Researcher: What surface does this nanobody cover on its target, a PII-uridylyltransferase/glutamine-synthetase adenylyltransferase domain-containing protein from an Actinomycetes bacterium?

The target is: MRERIERERVKPPEAAKFHFKLGIGSLADVQFAVELSLMRHGSARPEIRSRRTLEAIDRLAAAKLMTGSAARDLGEAFVFCTDVKNALEMDRRVHADAVPPAHDDQTALARRLGYEEYPRQSFIDDYLRVTRRARRAMERVFSEETAPA

The starting nanobody is: QVQLVESGGGLVQAGDSLRLSCAASGRTFLIYGMAWFRQAPGKEREFVAAILWSSDKTYYADSVRGRFTISKDNAKNTVNLRMNSLKSEDTAIYYCAANQGTIRARLKDPSGESYWGQGTQVTVSS

Modeller: Mostly helices, plus a short loop, with both charged and hydrophobic side chains. All structures and binding outcomes here are computed, and none is measured. Numbering runs sequentially along each chain, without an antibody scheme. Changes always refer to the binder.

Researcher: The start is our baseline, and has no reliable pose from which to read contacts. What about Arg27→Leu/Phe29→Leu/Tyr32→Phe in CDR1, with Ile103→Ser in CDR3?

Modeller: Predicted affinity is essentially unchanged, and the pose stays uncertain. The baseline stands.

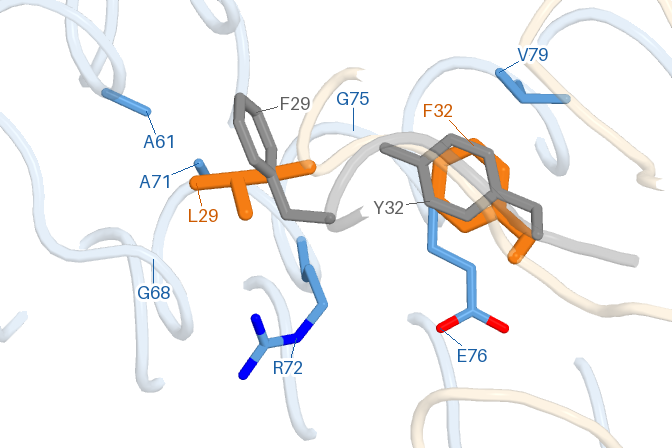
Phe29→Leu/Tyr32→Phe with target Gly68, Arg72 and Glu76, showing old side chains in gray, new ones in orange and the target in blue. Here and below, any dashes link polar atoms that lie close in one sampled model; the text goes by what most predictions agree on, which may be fewer bonds.

Researcher: And Tyr32→Arg/Gln100→Phe/Thr102→Lys/Arg104→Val, mostly in CDR3?

Modeller: That underperforms in silico. With no dependable pose, contacts cannot say why.

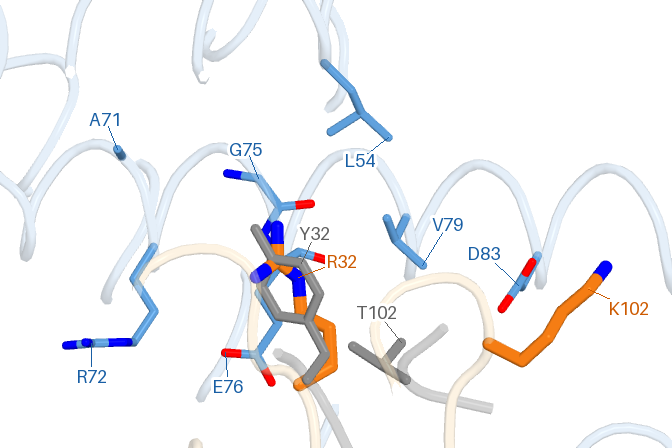
Tyr32→Arg/Thr102→Lys with target Arg72, Glu76 and Asp83.

Researcher: What does Gly101→His/Lys108→Leu do in CDR3?

Modeller: It comes out about level in the prediction and is not kept. His101 just grazes target Val79 and Asp83, while Leu108 makes no lasting contact.

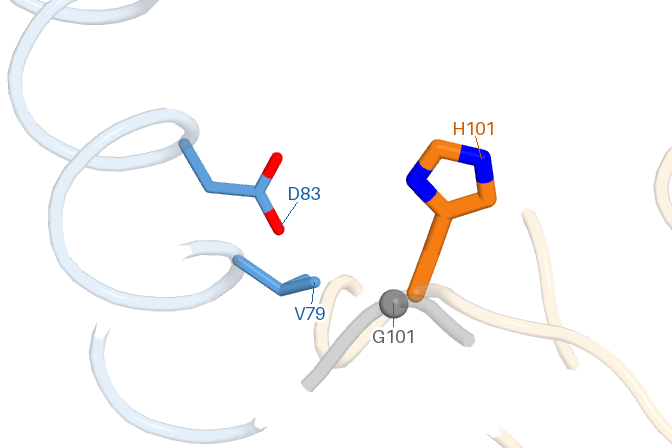
Gly101→His with target Val79 and Asp83.

Researcher: Suppose two tyrosines in CDR1 and CDR2 go, with Tyr32→Glu/Tyr59→His?

Modeller: The nanobody is less likely to bind, by the model. Its placement remains unresolved, so the cause is unclear.

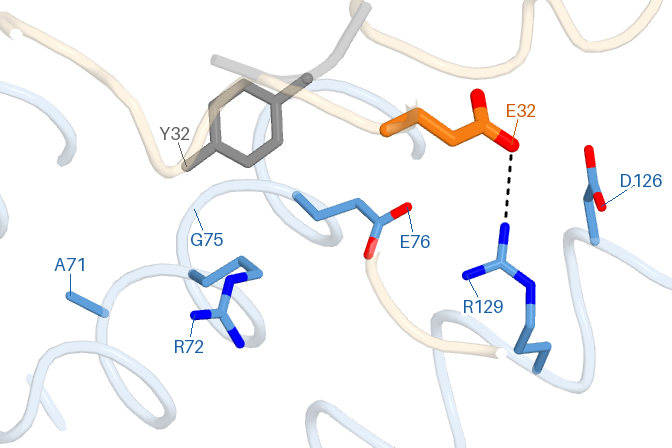
Tyr32→Glu with target Arg72, Gly75 and Glu76.

Researcher: How does Phe29→Tyr/Leu30→Phe/Ser55→Ala/Thr102→Glu fare, across all three loops?

Modeller: Predicted affinity decreases, again without a trustworthy pose to explain it.

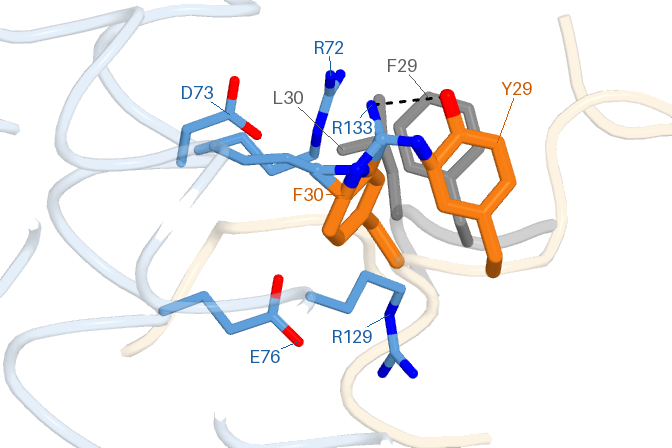
Phe29→Tyr/Leu30→Phe with target Arg72, Glu76 and Arg129, the old binder laid onto the new pose.

Researcher: And Tyr32→Arg/Thr102→Gly/Ile103→Gln/Arg106→Ser?

Modeller: It comes out behind in the prediction, with no settled interface. The start remains the baseline.

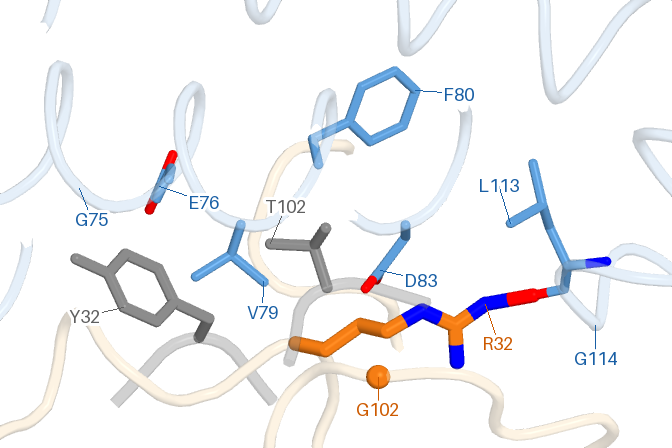
Tyr32→Arg/Thr102→Gly with target Glu76, Val79 and Phe80.

Researcher: What about Trp53→Leu/Ser54→Thr in CDR2, together with Gln100→Asn/Ile103→Val in CDR3?

Modeller: Predicted affinity increases greatly, and all four are carried into a new baseline with a defined pose. Thr54 hydrogen-bonds to target Glu76 and Arg129. Val103 rests against target Phe80 and Leu113, a natural setting for a hydrophobic side chain. Asn100 only brushes target Leu54 and Val79, and Leu53 has no stable contact. Trimming bulk may let the loops settle, but no change can be credited alone.

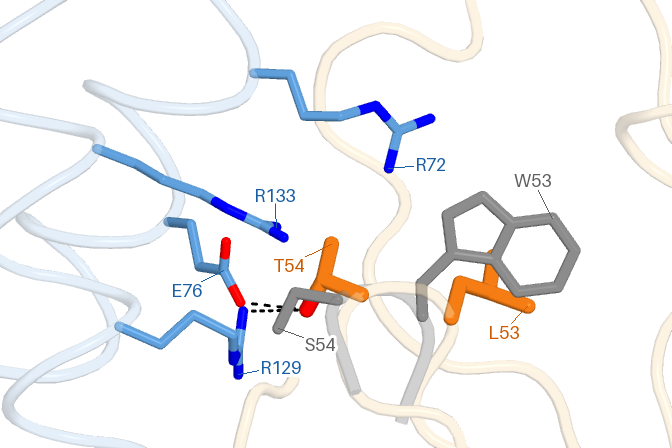
Trp53→Leu/Ser54→Thr with target Arg72, Glu76, Arg129 and Arg133.

Researcher: In this baseline, Arg27 forms a salt bridge with target Asp58. Tyr32 lies against target Arg72, Gly75 and Glu76, hydrogen-bonding to the backbone of Arg72 and Glu76. What does Arg27→Met/Tyr32→Leu do?

Modeller: It is expected to reduce affinity sharply. Met27 loses the salt bridge, and Leu32 keeps only the packing on Arg72 and Glu76. Elsewhere, binder Phe29 leaves target Ala62, and a new salt bridge from binder Lys108 to target Glu116 does not make up the difference. Losing the charge pair, the flat ring or both probably matters.

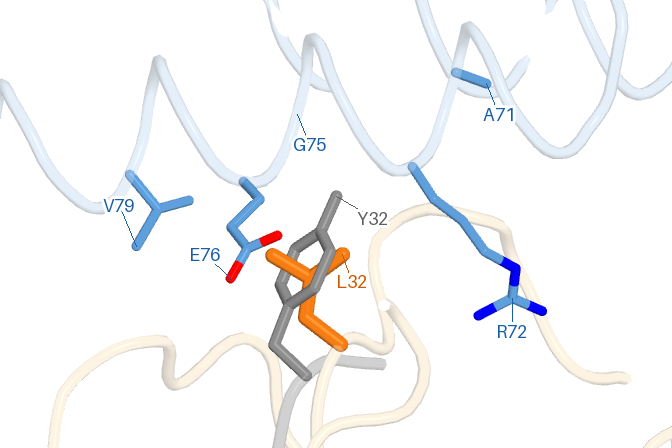
Tyr32→Leu with target Arg72, Gly75 and Glu76.

Researcher: Binder Lys57 in CDR2 pairs with target Asp126, and Tyr32 is back on its helix. How about Tyr32→Arg/Lys57→Ser?

Modeller: That is far less likely to bind, by the model, and the pose becomes uncertain. Serine cannot replace the salt bridge, and arginine would bring positive charge beside target Arg72. Either could be responsible.

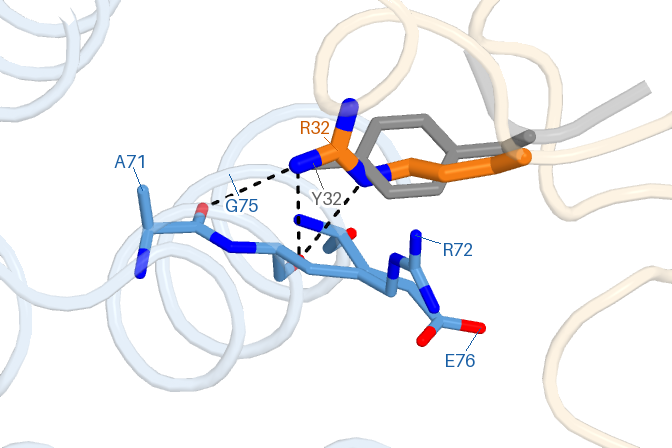
Tyr32→Arg with target Arg72, Gly75 and Glu76.

Researcher: In CDR3, Thr102 sits against target Glu76, Val79 and Phe80, and Val103 against Phe80 and Leu113. Binder Ala105 skims that leucine, while binder Glu113 has no regular partner. What of Thr102→Ser/Val103→Gly/Ala105→Pro/Glu113→Gln?

Modeller: It underperforms heavily in silico, with no clear pose left. Shrinking residues 102 and 103 plausibly strips carbon from the hydrophobic patch, though the four changes are not separated.

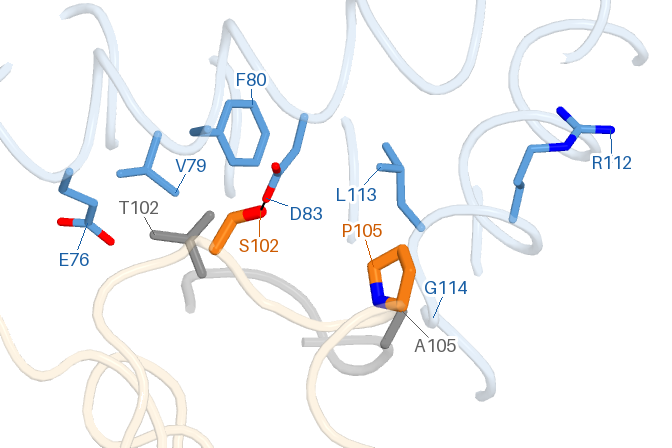
Thr102→Ser/Ala105→Pro with target Val79, Phe80 and Leu113.

Researcher: Binder Arg104 has a salt bridge to target Glu116, contact with Gly114 and a backbone hydrogen bond with Leu113. Tyr32 still has its packing and hydrogen bonds. What happens with Tyr32→Phe/Arg104→Leu?

Modeller: The pair comes out ahead in the prediction and becomes the baseline. Phe32 retains the packing on target Arg72, Gly75 and Glu76 without those hydrogen bonds. Leu104 keeps the backbone bond and Gly114 contact but gives up the salt bridge. Binder Asn100 now packs against target Val79, while Thr54 loses its bond to target Arg129.

This suggests the ring matters more than its hydroxyl, as glycine leaves room on a helix for a flat side chain. Still, the contacts do not fully explain the gain, and phenylalanine's earlier round, without a defined pose, shows no benefit.

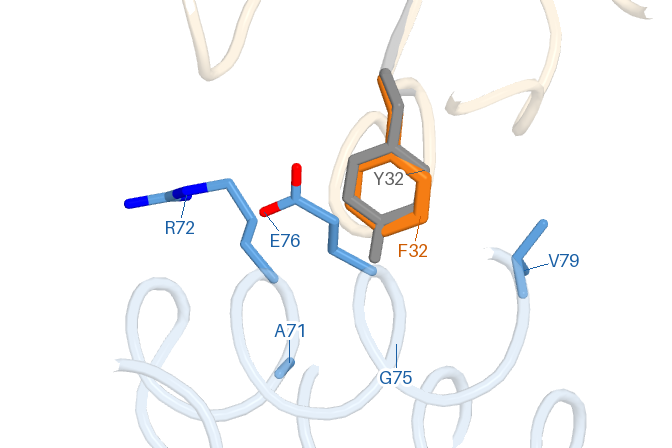
Tyr32→Phe with target Arg72, Gly75 and Glu76.

Researcher: Thr102 still touches target Glu76, Val79 and Phe80, and binder Glu113 remains unengaged. What about Thr102→Ile/Glu113→Gln?

Modeller: Predicted affinity decreases, so neither is kept. Ile102 contacts Glu76 and Phe80 but loses Val79, and Gln113 finds no partner. Binder Asn100 also leaves Val79, and Leu104 loses its backbone bond, although CDR2 gains contacts with target Arg129. The larger side chain may shift CDR3.

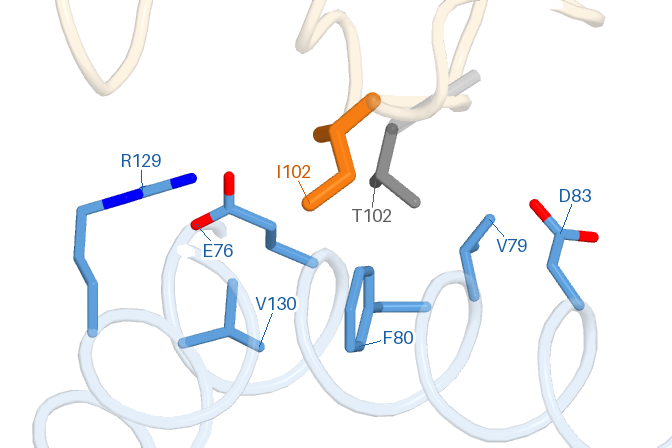
Thr102→Ile with target Glu76, Val79 and Phe80.

Researcher: In the current baseline, Thr54 hydrogen-bonds to target Glu76 and, through its backbone, to Arg133. Ala105 touches target Leu113 and shares a backbone hydrogen bond with it. How does Thr54→Glu/Ala105→Pro do?

Modeller: It outperforms the baseline in silico and replaces it. Glu54 forms salt bridges with target Arg72 and Arg133, which probably outweigh the like charge of nearby Glu76. Pro105 stays against Leu113, though residues 104 and 105 both lose their backbone bonds to it. Meanwhile the backbones of binder Thr28, Phe29 and Ile31 gain hydrogen bonds to target Arg72. Proline also appears in a losing round, so its own contribution is uncertain.

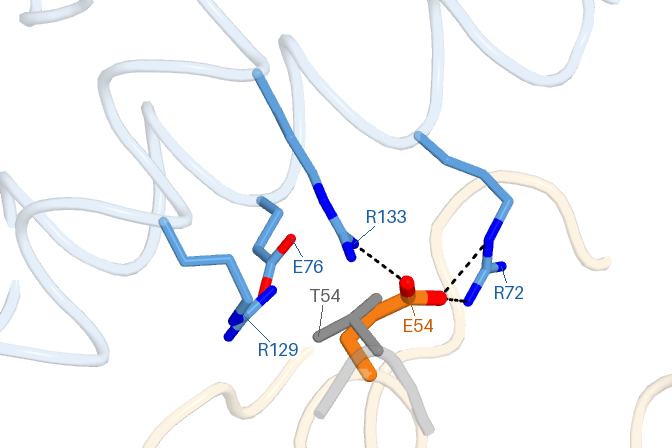
Thr54→Glu with target Arg72, Glu76 and Arg133.

Researcher: Arg27 now pairs with target Asp58 and touches Ala62, while Asn100 lies against target Val79. And Arg27→Lys/Asn100→Asp?

Modeller: This falls far behind in the prediction. Neither new residue holds a contact, and binder Phe29 and Leu30 lose packing on target Ala62, Gly68 and Leu54. Lysine may lack arginine's reach and broad bonding group, and aspartate may be poorly suited beside a hydrophobic valine.

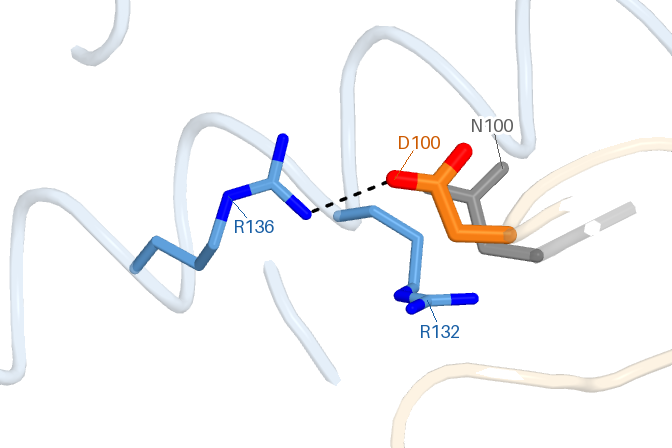
Asn100→Asp with target Arg132 and Arg136, the old binder laid onto the new pose.

Researcher: Ile31 bonds through its backbone to target Arg72. Lys57 touches target Tyr115 and pairs with Asp126. What about Ile31→Gln/Lys57→Trp?

Modeller: It is expected to reduce affinity greatly, and no reliable pose survives. Glutamine could still offer the backbone bond, whereas tryptophan is bulky and uncharged. Losing the salt bridge is therefore a plausible cause, consistent with the serine round, but neither round isolates it.

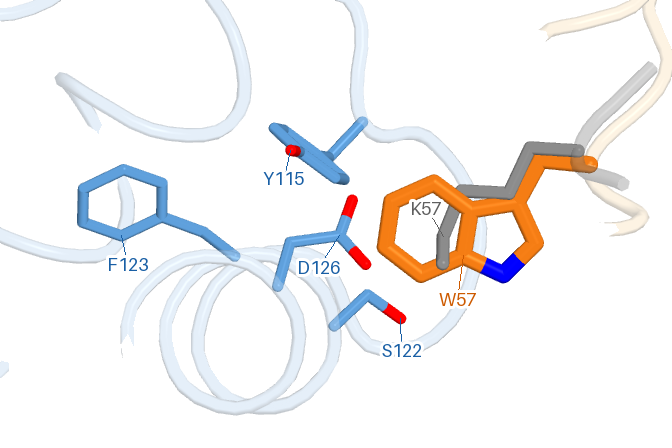
Lys57→Trp with target Tyr115, Ser122 and Asp126, the variant laid onto the earlier design's pose.

Researcher: Which design is best overall?

Modeller: The baseline carrying Tyr32→Phe/Trp53→Leu/Ser54→Glu/Gln100→Asn/Ile103→Val/Arg104→Leu/Ala105→Pro relative to the start. Its predicted affinity is far higher, and its interface is confidently modelled.

Its sequence is: QVQLVESGGGLVQAGDSLRLSCAASGRTFLIFGMAWFRQAPGKEREFVAAILLESDKTYYADSVRGRFTISKDNAKNTVNLRMNSLKSEDTAIYYCAANNGTVLPRLKDPSGESYWGQGTQVTVSS

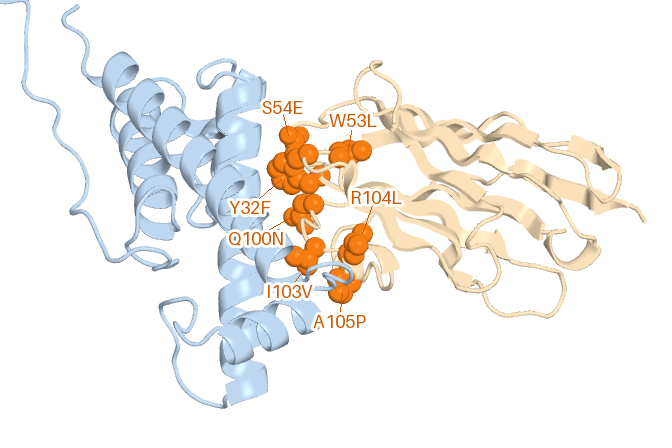
The final complex, with the target pale blue, the binder pale orange and side chains that differ from the start as orange spheres.

Researcher: So what does this target want from a binder?

Modeller: The predictions favor close packing framed by matched charges. On the binder, that means an aromatic ring at 32 over target Gly75, and compact Thr102 and Val103 against target Val79, Phe80 and Leu113, supported by neutral Asn100. Binder Phe29 and Leu30 add hydrophobic contacts, while the CDR1 backbone holds target Arg72.

Around these, binder Arg27, Lys57 and Arg106 meet target Asp58, Asp126 and Asp83 respectively, and binder Glu54 meets target Arg72 and Arg133. The salt bridge from position 104 appears dispensable.

The predictions disfavor replacing Arg27 or Lys57 once the pose is established, putting charged or aliphatic residues at 32, resizing Thr102, reducing 103 to glycine and placing an acid at 100. Every round combines changes, so these preferences remain inferences.